The target is an OmpW family protein from Burkholderiales.

Target sequence: MKLKHLCLAVVTLFATAGAYAQSAGDTVVNTGWFHIAPQDSSQPLSVSGAQIPNTGASVDDADTFGLTVTHFFTDNIAAEAVMGIPPKFHLSGQGILASPAINPLGDARQWSPALLLKYYFGNAHSKLRPYLGLGVSYIWYSDIHLNPAFQQQVSGLISRGTTTALPTSAKLSSSWSPVFNAGLTYNFDKHWSAGFSISYLPFSTKATLTTSTPAGPVTSTTKLKLDPFVTFLSIGYRF

Starting minibinder, 74 residues: QEASGMSKEEAEAILIILKIMLAFMQKMYKEEKEEDDDDDDDDDKEEQEAAMELEMALMEIMIKEVEEKLEEMQ

Predicted complex (target, then binder):
């Protein structure tokens, strides 16, 4: 079969398809609402390498806005970049850290851009197109704040009651994650669409508190397993 | 395909959703501008604000496009 005959057949198919939907060569920009629901757990807090029983933390849900850029290589296969305003997460104490007086223990902003490869079911004419996606994300943190009441309590504990004013800093480790994605696109016309998707990202971070004392720094650590489900509700425009 | 297109009701729903999202985004942007942030992560603030400004600009453009489409339907 000659390439010209294959190209003519493909063009003829598109000519009968109409003006709908997501075809090879299309680029779609979606804007919308992300809801991030961590399925989190933590290890007990370790202070200078010793675990403290009945301690831990959990991560609250967060909301943000963002966008995706999706490019179709075929009628069914697309690549997607996911970008968002970094949501602010609140950290809540567990066990002996659960006192309302010190919670939330702190907050941070999480950056998690992602790249996905997506398979869209159905054909380019379909109004409703389910899809599955797989990708990678790189996660890092900024704007990390500790609750002053929590910092004062930590200072008092470490100083054995001699001060509540020991400087304490916090860090959260960066990580990579796979992205498992599934969703639906509804095409209103040749340009406008609505979308709904769910993603799962299995990743962890290490939280490290460093308290400056006259005798040197004291570190407190815990590993946080986040494993969020992320929903995205969006309006899209196809170029 | 002349018979297939976005209905007036669908366009109105999209417009409402976009305006709601823009309103929440504008509130979030104002709150971010008013926060006193002296943390060591200050160099990320410009990137954060640029992302917010881009998202709001996209929403404003999309709102304008839907408003023009609704005007054509009247």
């Amino acid at each position: 079969m000659k390439l010209k005959h294959l190209c003519l057949a493909v063009v003829t198919l598109f000519a009968t398809a109409g003006a709908y939907a997501q075809s090879a060569g299309d680029t779609v920009v979606n804007t919308g609402w992300f809801h991030i629901a961590p399925q989190d757990s933590s290890q007990p807090l370790s202070v200078s390498g010793a675990q403290i029983p009945n301690t831990g933390a959990s991560v609250d849900d967060a909301d943000t806005f963002g966008l995706t850029v999706t490019h179709f290589f075929t009628d069914n296969i697309a690549a997607e970049a996911v970008m968002g305003i970094p949501p602010k997460f609140h950290l809540s104490g567990q066990g002996i850290l659960a006192s309302p007086a010190i919670n939330p223990l702190g907050d941070a902003r999480q950056w998690s851009p992602a790249l996905l490869l997506k398979y869209y079911f159905g054909n380019a004419h379909s109004k409703l197109r389910p899809y599955l996606g797989l990708g990678v994300s790189y996660i890092w943190y900024s704007d990390i704040h500790l609750n002053p009441a929590f910092q004062q309590q930590v200072s008092g504990l470490i100083s054995r009651g001699t001060t509540t004013a020991l400087p304490t800093s916090a860090k959260l480790s960066s990580s990579w994650s796979p992205v498992f994605n599934a969703g639906l696109t509804y095409n209103f016309d040749k340009h406008w669409s609505a979308g709904f998707s769910i993603s799962y990202l299995p990743f962890s971070t290490k939280a490290t508190l460093t308290t400056s004392t006259p005798a040197g720094p004291v570190t407190s650590t815990t590993k946080l397993k986040l494993d969020p489900f992320v929903t995205f509700l969006s309006i899209g425009y196809r170029f | 395909q002349e018979a297939s297109g976005m209905s007036k009701e669908e366009a109105e729903a999209i417009l409402i959703i976009l305006k709601i999202m823009l309103a929440f985004m504008q509130k979030m942007y104002k709150e971010e501008k008013e926060e006193d942030d002296d943390d060591d992560d200050d160099d990320d603030k410009e990137e954060q604000e640029a992302a917010m400004e881009l998202e709001m600009a996209l929403m404003e453009i999309m709102i304008k496009e839907v408003e023009e489409k609704l005007e054509e339907m009247q």

Nothing here was measured in a lab: every structure and every effect on binding is a model's prediction.

## Candidate 1: E65D

Binding was modelled for E65D, which hurt it. In the starting design, E65 on the binder's second helix rested against the target's W192. Aspartate keeps the negative charge but is one carbon shorter, so lost reach is a plausible cause. The candidate could not be placed on the target with confidence, and the edit was dropped.

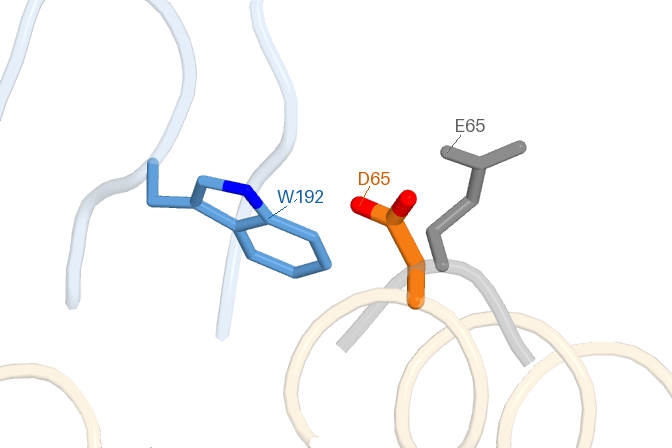
E65D beside target W192, with the old side chain in gray, the new one in orange and target residues in blue. In every panel, a dashed line is a polar contact in that particular model; a bond that most other predictions lack is treated as absent in the text.

## Candidate 2: L58Y

Consider L58Y, which worsened predicted binding. The parent's L58, also on the second helix, lay against target V29 and T31. A bulky tyrosine ring may have been too much for that space, though no reliable pose emerged to confirm it. Leucine stayed.

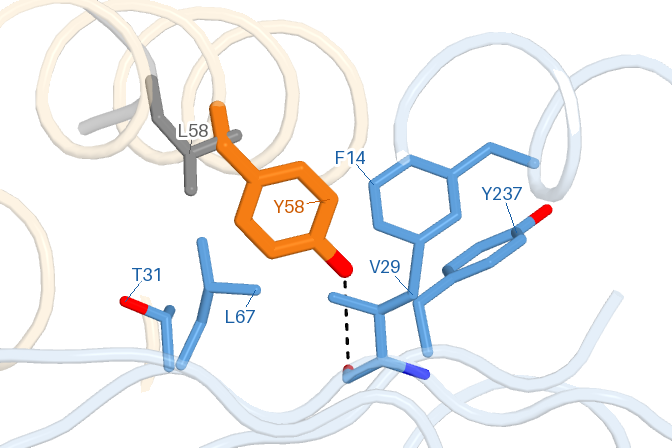
L58Y among target F14, V29, T31, L67 and Y237.

## Candidate 3: A51I

In the presence of A51I, predicted binding was enhanced. Alanine at this second-helix position had only grazed target I85, whereas isoleucine settled against both I85 and W111. The larger, branched side chain probably filled a hydrophobic gap. Nearby, binder L54 gained a contact with target L67, while binder E55 lost one with I85. This candidate became the parent.

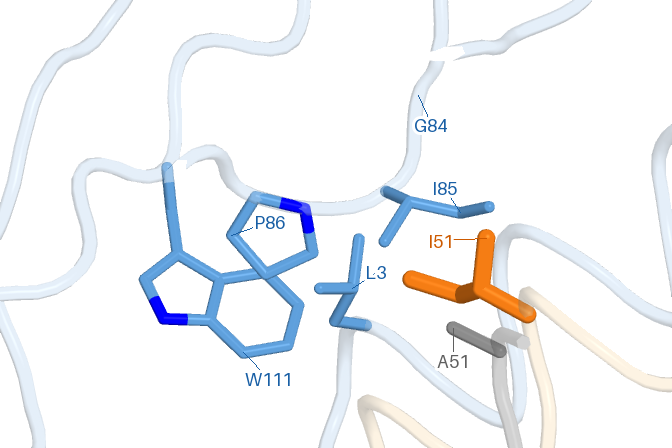
A51I with target L3, G84, I85, P86 and W111.

## Candidate 4: E55F

With E55F introduced, the prediction was much looser binding. E55, midway along the second helix, had hydrogen-bonded to target T31 and sat against G66. Phenylalanine cannot make that bond, which may explain why the model found no convincing way to dock the candidate. The edit was discarded.

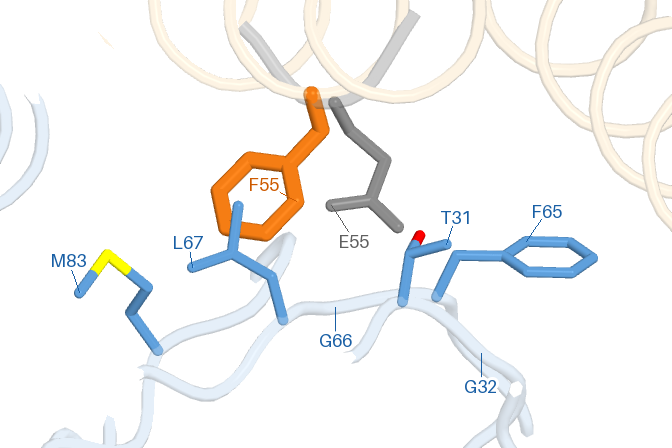
E55F laid onto the parent's pose, near target T31, F65, G66 and L67.

## Candidate 5: E55L

Binding was computed for E55L, which hurt it badly. Leucine is much closer to glutamate in size, yet it also left the binder without a trustworthy pose. That suggested the trouble went beyond bulk: both replacements removed the polar group that bonded to target T31. The parent kept E55.

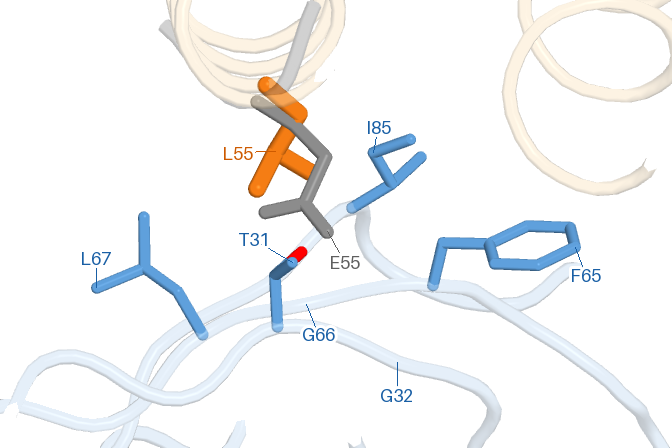
E55L near target T31, F65, G66, L67 and I85.

## Candidate 6: E10T

Next came E10T, which sharply worsened predicted binding. E10, on the first helix, had leaned on target F188. Although its tip is charged, glutamate has a short hydrocarbon stem that can lie against an aromatic ring, and stubby threonine may not have reached. With no dependable pose, that remained a guess. E10 was retained.

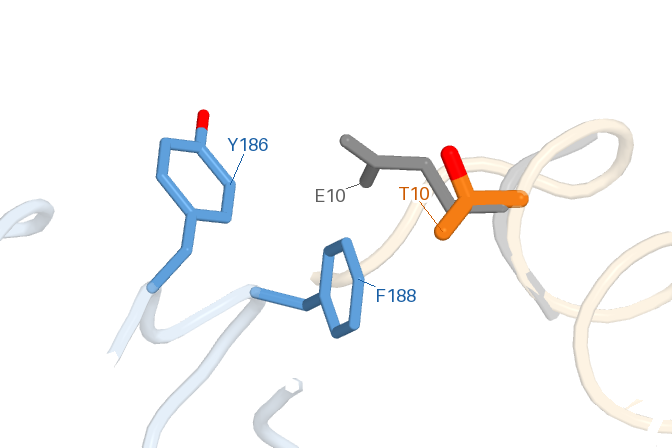
E10T beside target Y186 and F188.

## Candidate 7: E65R

With E65R present, binding appeared enhanced in the model. Arginine preserved glutamate's contact with target W192 and also reached Y237, lying against it and forming a hydrogen bond. A long side chain with a hydrogen-bonding tip seemed to suit these aromatic residues, consistent with the poorer showing of short aspartate. Binder M62 also gained a contact with Y237, and binder E55 added a bond to the backbone of target G66. The new parent carried A51I/E65R.

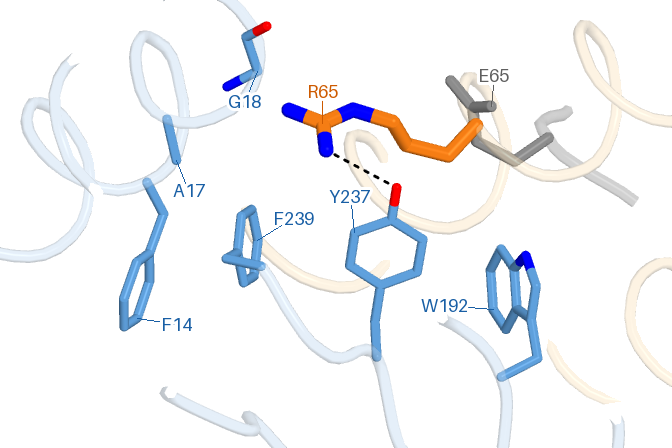
E65R with target F14, W192, Y237 and F239.

## Candidate 8: M25Q

Introducing M25Q gave far looser predicted binding. From the first helix, M25 had touched both F65 and I85 on the target, but glutamine held only F65. The two side chains are similar in length, so the likelier problem was a polar amide on a greasy patch. A new salt bridge from binder E35 to target K88 evidently did not compensate, and the edit was dropped.

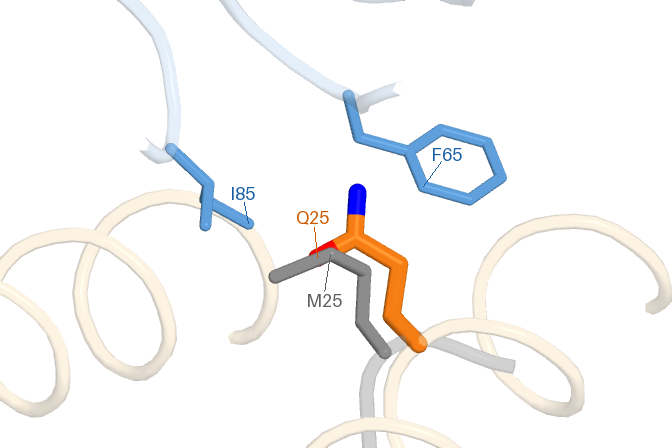
M25Q beside target F65 and I85.

## Candidate 9: K69Q

Binding was modelled for K69Q, which neither helped nor hurt appreciably. Near the end of the second helix, K69 had formed a salt bridge with target D189. Glutamine replaced it with hydrogen bonds to D189 and W192, apparently an even trade of polar contacts. The parent was unchanged.

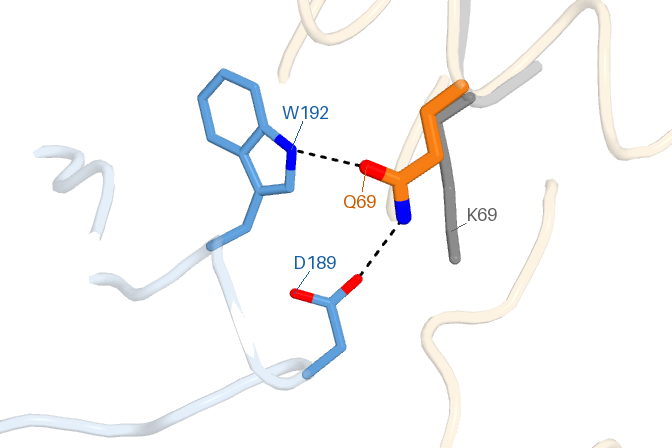
K69Q beside target D189 and W192.

## Candidate 10: D44R

Consider D44R, which greatly worsened predicted binding. At the start of the second helix, D44 had rested on target S142, while the longer, oppositely charged arginine met W140 instead. Farther away, binder M28 and E55 both lost contact with target F65, and E55 lost its bond to the G66 backbone. The edit may therefore have unsettled the middle of the interface, and it was not kept.

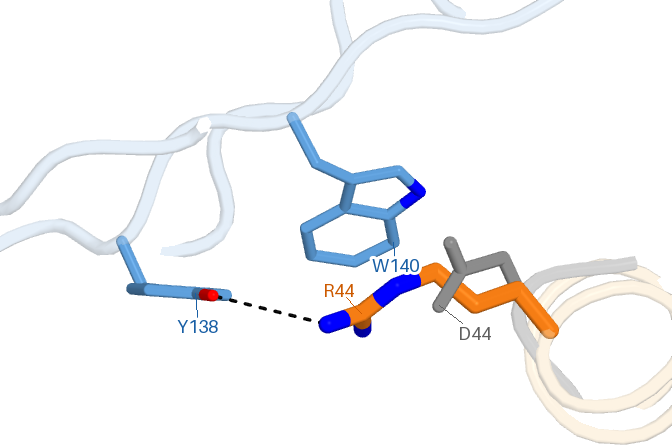
D44R near target Y138 and W140, with the old binder laid onto the new pose.

## Candidate 11: I14F

In the presence of I14F, predicted binding was severely diminished. I14, on the first helix, had nestled among target F188, W192 and I235. Phenylalanine is hydrophobic too, but its broad, rigid ring probably did not fit that cluster. The model gave no firm placement to check this against, and isoleucine stayed.

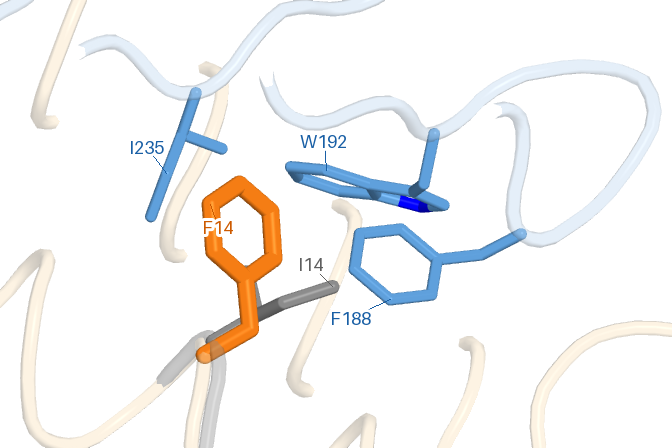
I14F laid onto the parent's pose, among target F188, W192 and I235.

## Candidate 12: L58V

Once L58V was introduced, the model predicted tighter binding. In this parent, L58 only brushed target V29 and L67, whereas the smaller valine sat against F14 and L67. Binder M62 changed partners too, trading target I235 and Y237 for F14 and V29. Taken with the tyrosine result, this suggested that a compact side chain let the helix seat better. The parent became A51I/L58V/E65R.

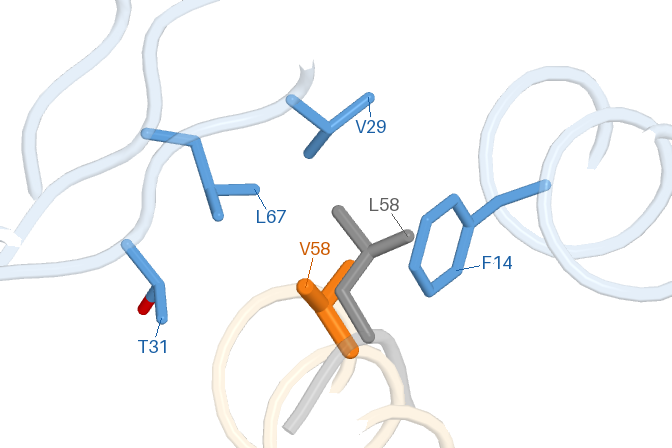
L58V among target F14, V29, T31 and L67.

## Candidate 13: M25Q

M25Q was evaluated on the new parent, where it hurt predicted binding. Once more, glutamine kept methionine's contact with target F65 and lost the one with I85. The setback was smaller than before, but the repeated loss supported a preference for a hydrophobic residue spanning both. M25 remained.

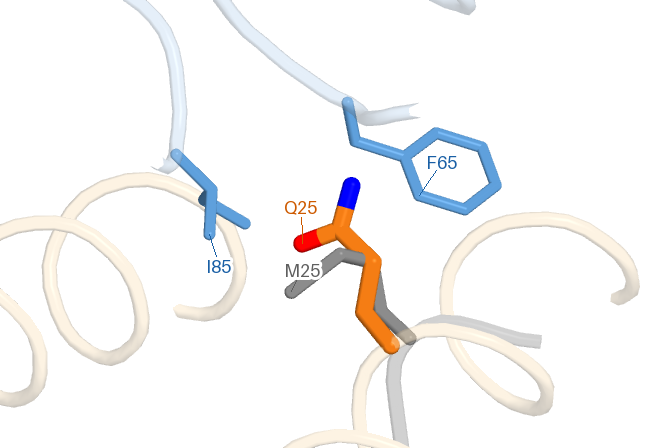
M25Q with target F65 and I85.

## Candidate 14: E55F

E55F also returned, and it made predicted binding far worse. By now, E55 hydrogen-bonded to target T31 and to the backbone of G66 and L67. Phenylalanine touched a wide stretch of the target, F65 through L67 and M83 through I85, but made none of those bonds. Binder M25 also lost target I85. Broader contact seemed a poor substitute for specific polar bonds, and the edit was rejected.

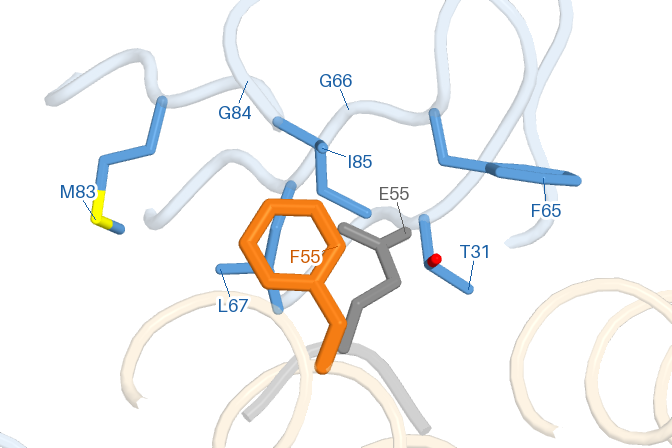
E55F among target T31, F65, G66, L67, M83, G84 and I85.

## Candidate 15: K69Q

With K69Q in this parent, modelled binding appeared essentially unaffected. The salt bridge to target D189 again gave way to hydrogen bonds with D189 and W192, suggesting that a positive charge was optional here. The parent kept its lysine.

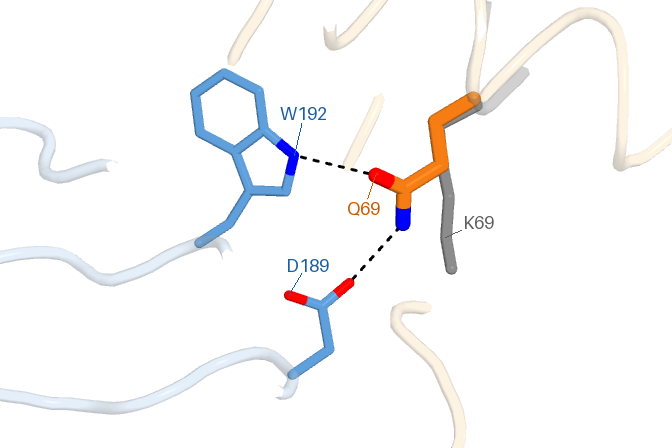
K69Q with target D189 and W192.

## Candidate 16: E32L

Introducing E32L left predicted binding about steady. E32, late in the first helix, had formed a salt bridge with target R109, while leucine found no consistent partner. Exposed salt bridges often contribute little because water competes for both charges. A new hydrogen bond from binder D44 to target W111 may also have offset the loss. The edit was not carried forward.

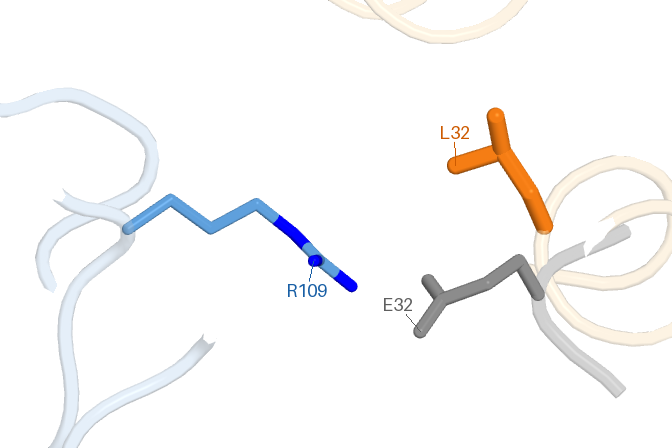
E32L beside target R109.

## Candidate 17: M21L

Binding was computed for M21L, which hurt it. Both methionine and leucine lay against target F65 from the first helix, so the contacts did not explain the difference. Perhaps the flexible, unbranched methionine followed the surface more closely. M21 stayed.

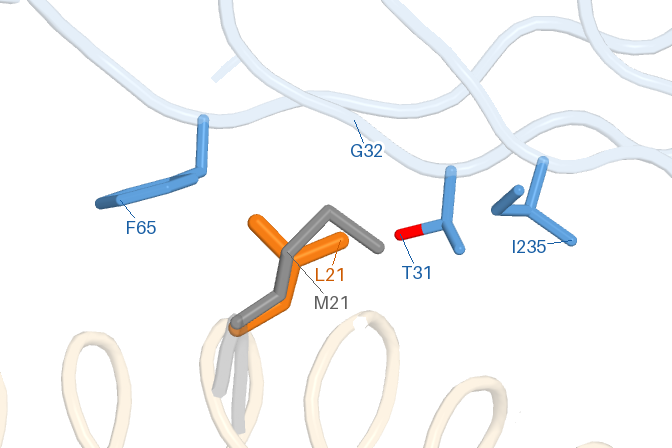
M21L near target T31, G32, F65 and I235.

## Candidate 18: E55R

Consider E55R, which greatly worsened predicted binding. Arginine gave up glutamate's hydrogen bonds to target T31, G66 and L67 and bonded to the backbone of M83 and G84. The binder shifted, with its D44 losing target S142 and its E47 losing target L3 and W111. Arginine donates hydrogen bonds where glutamate accepts them, so polarity alone was probably not enough. The parent stood.

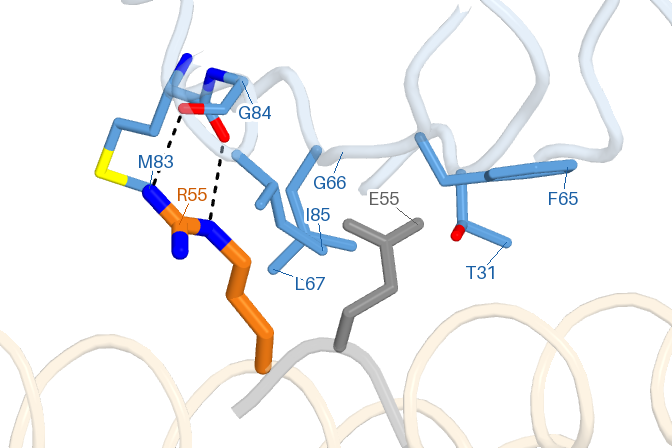
E55R among target T31, F65, G66, L67, M83, G84 and I85.

## The resulting design

The best design carried A51I/L58V/E65R. It was predicted to bind far better than the starting design, with a confidently modelled interface.

Final sequence: QEASGMSKEEAEAILIILKIMLAFMQKMYKEEKEEDDDDDDDDDKEEQEAIMELEMAVMEIMIKRVEEKLEEMQ

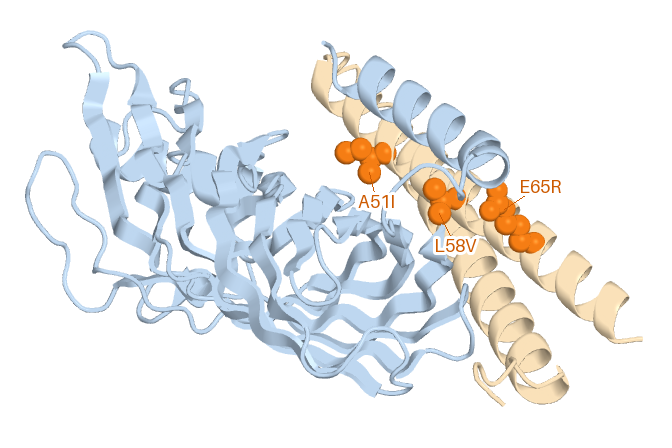
The whole final complex, with the target in pale blue, the binder in pale orange and the side chains that differ from the start as orange spheres.

## What this target wants

The predictions favored two helices presenting a mostly hydrophobic face around one polar anchor. That anchor was binder E55, bonded to target T31 and the backbone of G66 and L67. Aromatic, aliphatic and positively charged replacements all fared far worse.

Around it, the preferred size depended on the position. Binder position 51 favored isoleucine over alanine against target I85 and W111, while position 58 favored compact valine against F14 and L67. Position 65 did best with a long arginine reaching target W192 and Y237. On the first helix, the model preferred isoleucine at 14 against target F188 and W192, and methionines at 21 and 25 against F65, the latter also covering I85.

The salt bridges from binder positions 32 and 69 could each be given up with little predicted change. The acidic residues at 10 and 44 looked worth keeping, although each faced only one alternative. Above all, the predictions argued against aromatic rings at 14 or 58, a polar amide at 25, a shortened side chain at 65, and replacing the glutamate at 55.